# Mutating a nanobody against an actinomycete Nudix hydrolase domain

The target, a Nudix hydrolase domain-containing protein from Actinomycetes: MLVVHPVYKDEWDVPGGIVEAGESPVSALLRELQEELGIAPPVGQLACVDWVPPAPPWDAGLMFVFNAGVLTDSQIAALRLQPEELDEYVFAPPADLDKLLPPGLARRMTAAILAADAGQTAYLEDGLIRLLP

The starting nanobody: QVQLVETGGGLVQPGGSLRLSCTASGFTFRDRPMTWYRQAPGKQRELVAVIGSRRGRANYTDSVRGRFTISRDNTKNMVYLQMNSLKPEDTAVYYCNVHDNTSWGQGTQVTVSS

The site centred on the target strand running from D87 to A92, with H5, W12 and L81 nearby and a helix contributing D96, K99 and L100. The nanobody's CDR2 lay along the strand, forming backbone hydrogen bonds with E88. CDR1 met Y89 and V90, CDR3 reached F91, and framework residues rested against the helix.

All structures and binding outcomes here were computed, not measured. Residues are numbered sequentially along each chain, without an antibody numbering scheme. Each round mutated the baseline, meaning the best design up to that point.

## Round 1: P33L+I51V+G52R

P33L+I51V+G52R was predicted to bind much more weakly than the starting design. In CDR1, P33 had rested against the target's Y89 and V90, while I51 and G52 in CDR2 only grazed the strand. The variant had no reliable pose. Arginine may have been too bulky for the glycine's spot, but the mutations could not be separated.

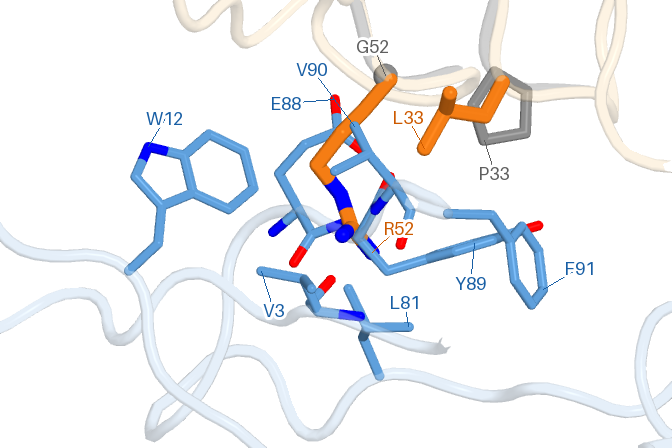
G52R and P33L overlaid on the baseline pose near target E88, Y89 and V90, with old side chains gray, new ones orange and target residues blue. These views use one predicted model apiece and draw its polar contacts as dashes; the text counts only contacts that most of the models share.

## Round 2: N59D

With N59D, predicted affinity decreased sharply. This CDR2 asparagine had touched the target's W12 and L100 and hydrogen-bonded to the L100 backbone. Aspartate lacks the amide's hydrogen-bond donor and adds a charge, which may explain why no dependable complex emerged in this background.

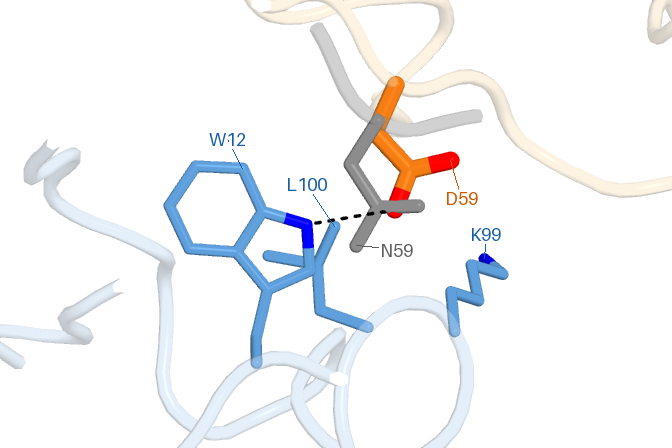
N59D beside target W12, K99 and L100.

## Round 3: R55N

R55N was expected to hurt binding badly. R55 in CDR2 had leaned against the target's D87 and formed a backbone hydrogen bond with E88. The variant could not be placed with confidence. Perhaps the short, polar asparagine could not replace the contact offered by arginine's long carbon stem.

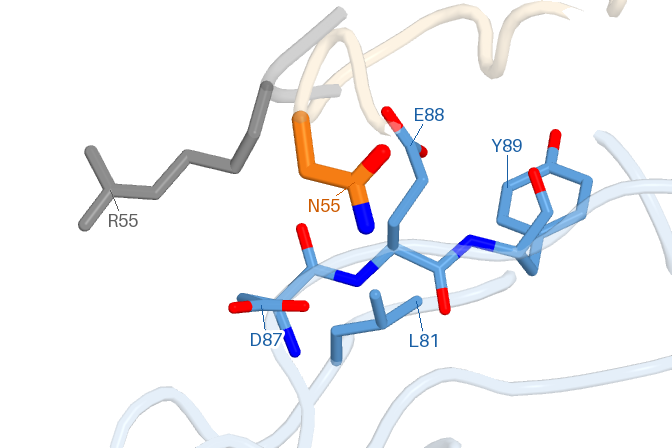
R55N overlaid on the baseline pose near target D87 and E88.

## Round 4: S53N+R57D+H99Y

Predicted affinity fell steeply with S53N+R57D+H99Y. Nanobody S53 had made a backbone hydrogen bond with the target's E88, and H99 in CDR3 had touched F91. R57 had formed a salt bridge with D87, hydrogen-bonded to H5 and lain against W12. Putting an acid beside D87 and E88 was a plausible reason the pose became uncertain, though it was not tested alone.

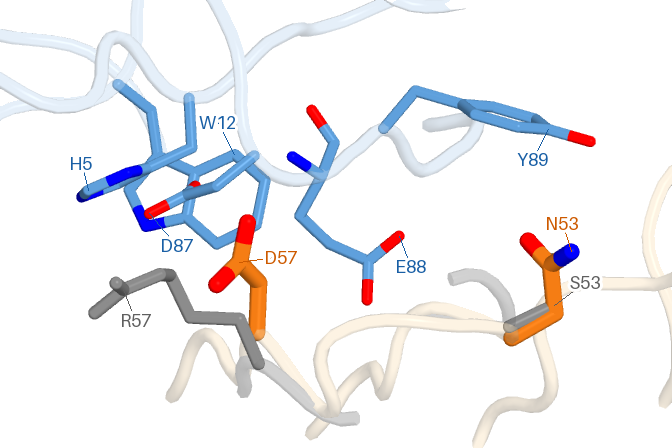
R57D and S53N overlaid on the baseline pose near target H5, W12, D87 and E88.

## Round 5: A58R

The A58R variant was predicted to bind far more weakly. A58 in CDR2 had only brushed the target's W12, yet the mutant had no trustworthy pose. The contacts did not explain so large an effect.

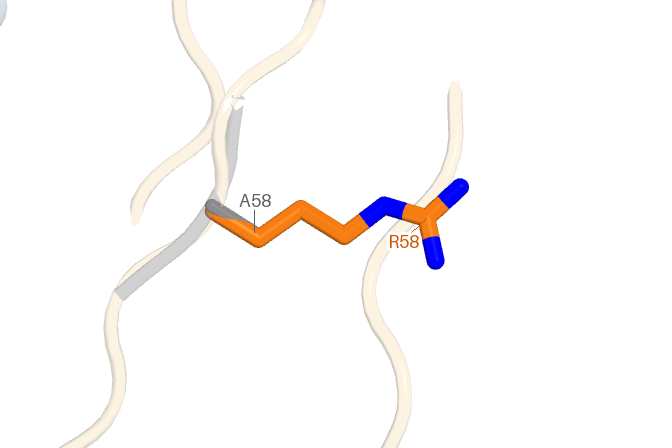
A58R, with no target residue close enough to be drawn.

## Round 6: V50R+I51L+G56Y

V50R+I51L+G56Y brought a large decrease in predicted affinity. Within CDR2, V50 had nestled against the target's V90, I51 had just reached it, and G56 had made a backbone hydrogen bond with E88. No convincing complex remained. A long, charged arginine seemed ill suited to the valine-to-valine contact, but either of the other mutations could have contributed.

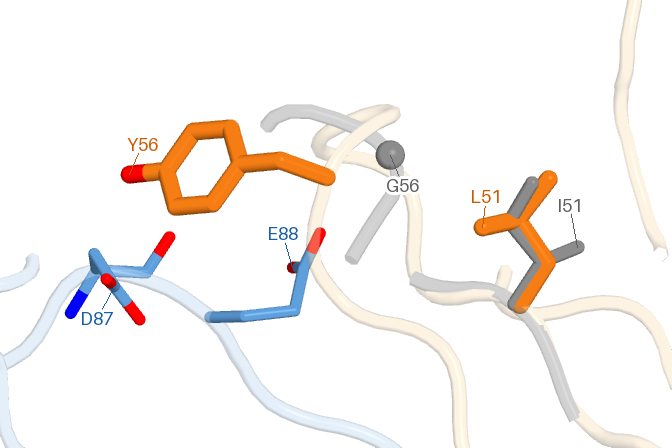
G56Y and I51L overlaid on the baseline pose near target D87 and E88.

## Round 7: R54I

R54I was predicted to bind more tightly and became the baseline. Like the arginine before it, this CDR2 isoleucine sat against the target's L81 and Y89 and formed a backbone hydrogen bond with E88. With the partners unchanged, the gain probably came from a better chemical match: a compact hydrocarbon side chain beside a leucine and an aromatic ring.

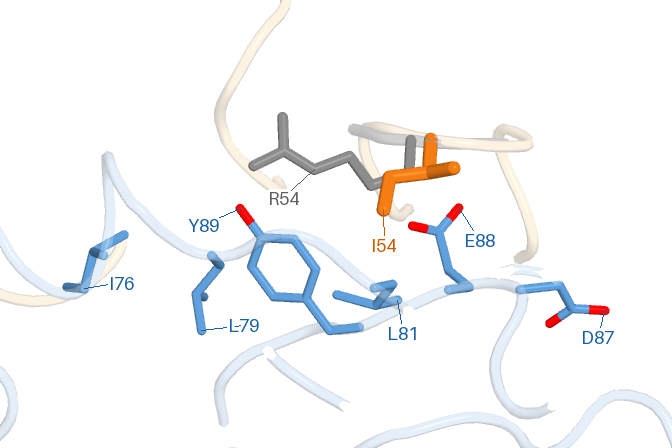
R54I among target I76, L79, L81 and Y89.

## Round 8: R57Y

R57Y was expected to hurt severely relative to the new baseline, and it gave no reliable pose. Tyrosine could in principle lie against the target's W12 or hydrogen-bond to H5, as arginine had, but it could not form the salt bridge with D87. This single mutation suggested that arginine's charge and reach mattered.

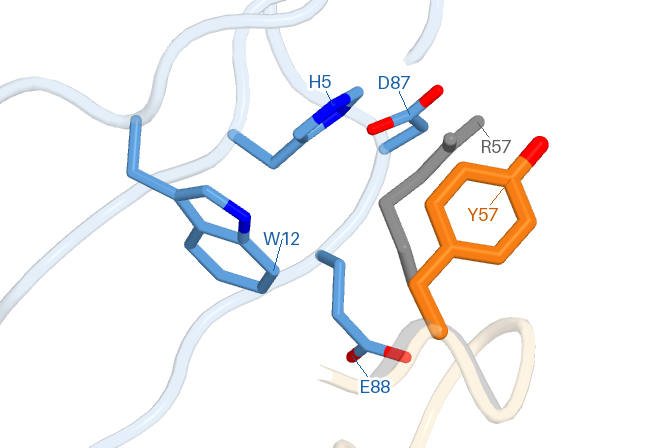
R57Y beside target H5, W12, D87 and E88.

## Round 9: I54N+R55K+D100S

For I54N+R55K+D100S, predicted affinity decreased greatly. The variant, whose placement was uncertain, put a polar amide where I54 had met the target's L81 and Y89. That looked more disruptive than swapping in lysine beside D87 or changing CDR3's D100, which had scarcely reached target V70. None of these was isolated, however.

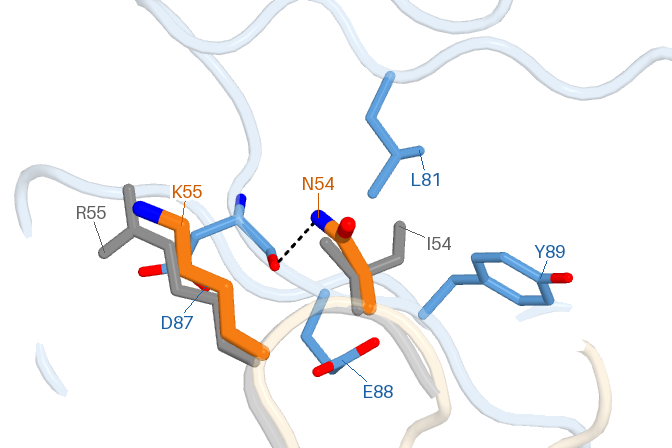
I54N and R55K near target L81, D87, E88 and Y89.

## Round 10: I51D

I51D was predicted to bind much more weakly, with no credible pose. Its slight contact with the target's V90 could hardly account for that. This position usually faces into the nanobody's own fold, so a charge there may have unsettled the base of CDR2.

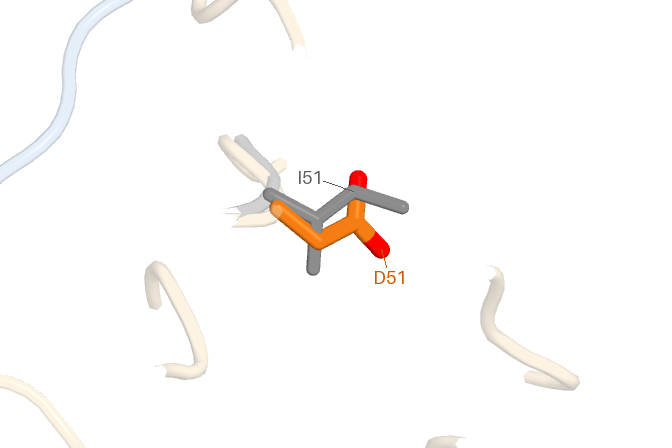
I51D overlaid on the baseline pose, with no target residue close enough to be drawn.

## Round 11: G52T

Predicted affinity dropped sharply with G52T. The glycine had skimmed the target's E88, Y89 and V90, and threonine left the complex poorly defined. There may have been no room for a side chain so near the strand, or CDR2 may have needed glycine's backbone freedom.

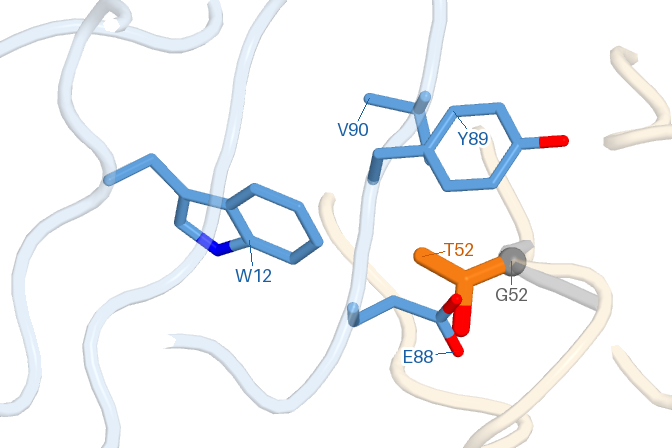
G52T overlaid on the baseline pose near target E88, Y89 and V90.

## Round 12: P33E+R57I+H99R

P33E+R57I+H99R was expected to hurt considerably. It put charges where P33 had met the target's Y89 and V90 and where H99 had met F91. It also removed the arginine that bonded to D87 and H5. Any of these changes might explain the lack of a dependable pose.

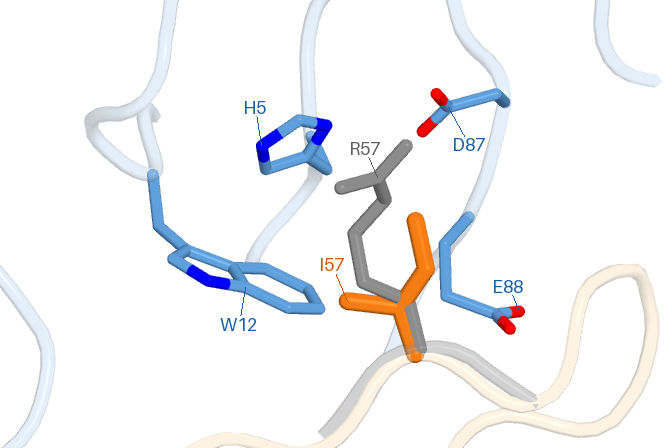
R57I overlaid on the baseline pose near target H5, W12, D87 and E88.

## Round 13: R55L

R55L left predicted affinity about the same, so the baseline kept its arginine. Leucine preserved both the contact with the target's D87 and the backbone hydrogen bond with E88. A positive charge thus appeared dispensable here. Taken with R55N, this suggested that the side chain's carbon bulk counted for more.

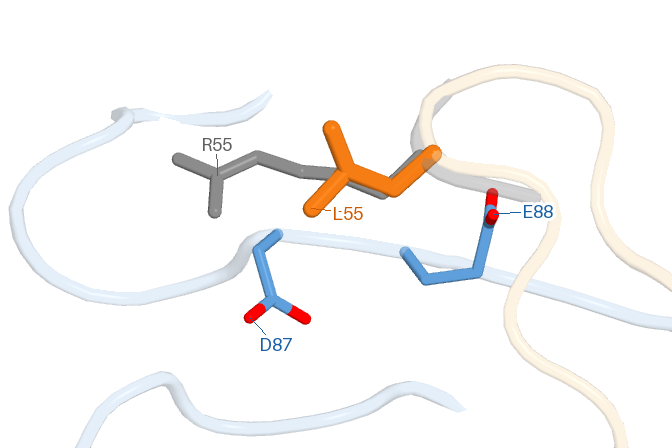
R55L beside target D87 and E88.

## Round 14: I54H

The I54H variant was predicted to bind more weakly. Histidine retained the contact with the target's L81 and the backbone hydrogen bond with E88, but it traded Y89 for D87 and E88. The more polar ring probably covered the hydrophobic patch less well than isoleucine had.

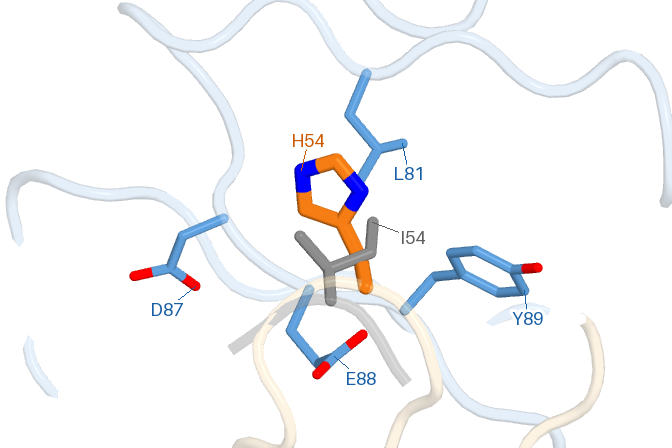
I54H among target L81, D87, E88 and Y89.

## Round 15: I54E

With I54E, predicted affinity decreased steeply and no reliable pose survived. Glutamate likely suited neither the nonpolar surface of the target's L81 and Y89 nor the negative charge of nearby D87 and E88.

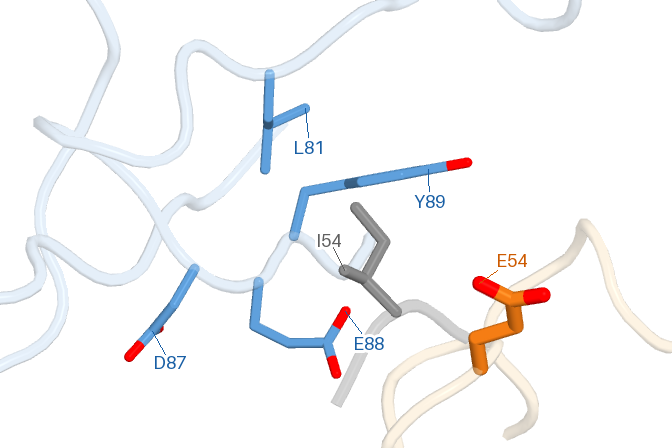
I54E overlaid on the baseline pose near target L81, D87, E88 and Y89.

## Round 16: R55K+G56H+N59D

Predicted affinity increased with R55K+G56H+N59D, and all three mutations joined I54 in the baseline. K55 still touched the target's D87, and both K55 and H56 kept their backbone hydrogen bonds with E88. D59 stayed against W12 and L100, but its hydrogen bond moved from the L100 backbone to W12, whose indole NH is a natural partner for a carboxylate. Framework L47 lost its contact with L100.

No single mutation could be credited. N59D alone had been expected to hurt badly in round 2, so its effect apparently depended on the residues at 54, 55 or 56.

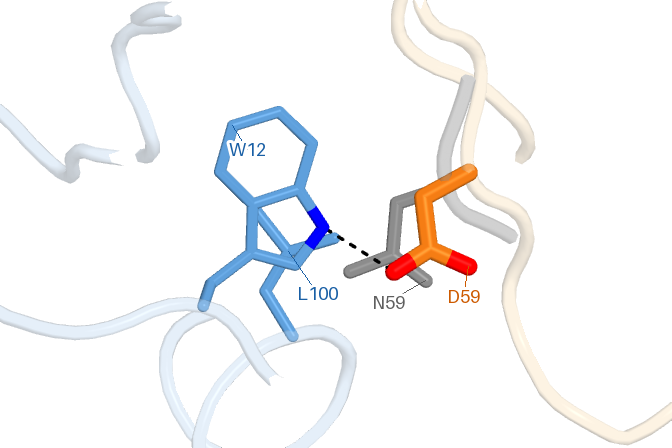
N59D beside target W12 and L100.

## Round 17: G52A+R57D+H99I

G52A+R57D+H99I was predicted to bind far more weakly than the updated baseline. It added a methyl group close to the target strand, reversed the charge facing D87 and replaced the histidine touching F91. The loss of a clear pose echoed earlier rounds at 52 and 57, though the individual effects remained unknown.

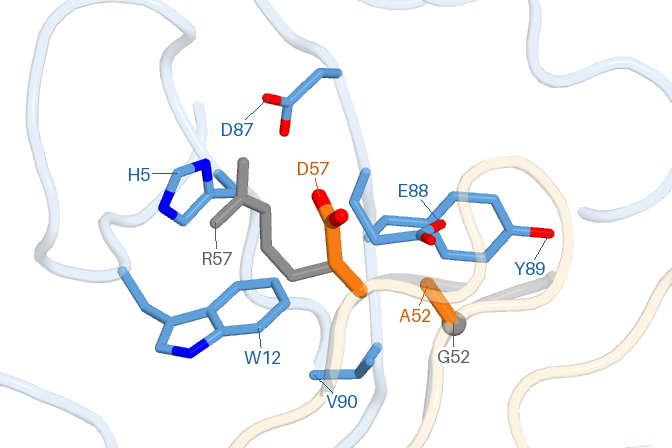
R57D and G52A overlaid on the baseline pose near target W12, D87, E88 and V90.

## Round 18: V50Y

V50Y was expected to hurt a great deal. In this baseline, V50 touched both V90 and L100 of the target. Tyrosine was probably too large for the space between them, and the variant could not be positioned reliably.

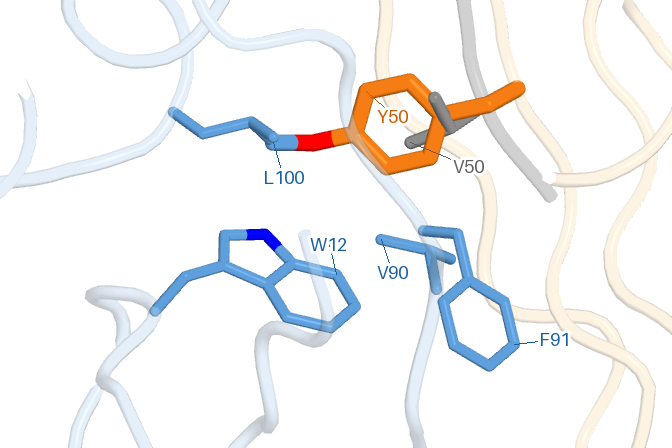
V50Y among target W12, V90, F91 and L100.

## The final design and what the target wants

The best design came from round 16 and carried R54I+R55K+G56H+N59D: QVQLVETGGGLVQPGGSLRLSCTASGFTFRDRPMTWYRQAPGKQRELVAVIGSIKHRADYTDSVRGRFTISRDNTKNMVYLQMNSLKPEDTAVYYCNVHDNTSWGQGTQVTVSS

It was predicted to bind much more tightly than the starting nanobody, with moderate confidence in the modelled interface. Unmutated residues also gained contacts: nanobody R32 formed a salt bridge with the target's D73, and Y37 rested against P93.

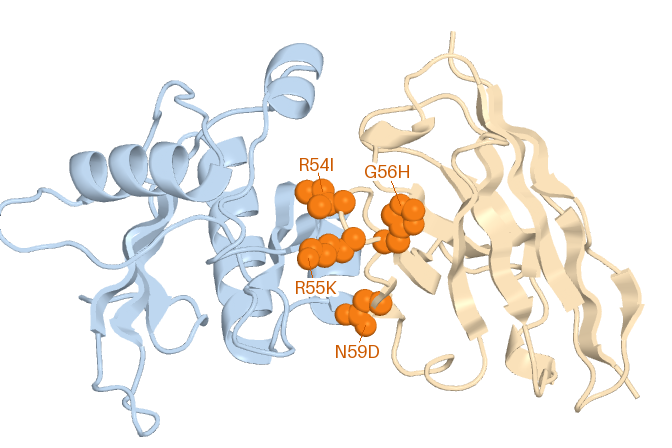
The final complex, with the target pale blue, the nanobody pale orange and side chains that differ from the start as orange spheres.

The predictions favored a CDR2 held close to the target strand, with nanobody residues 53 to 57 making backbone hydrogen bonds to E88. They favored arginine at 57, facing D87, H5 and W12; every variant without it fared far worse. At 54, hydrophobic isoleucine best suited L81 and Y89, ahead of arginine, histidine and especially glutamate. Position 55 accepted arginine, leucine or, in combination, lysine, but not asparagine. Aspartate at 59 paired with W12, though it was favored only alongside I54, K55 and H56.

The predictions also favored keeping a compact valine at 50, against V90 and L100, and glycine at 52. They argued against aspartate at 51 and arginine at 58, although both positions made little contact with the target. P33 and H99 covered the strand from Y89 to F91, but they were mutated only in combinations, so their own requirements stayed open.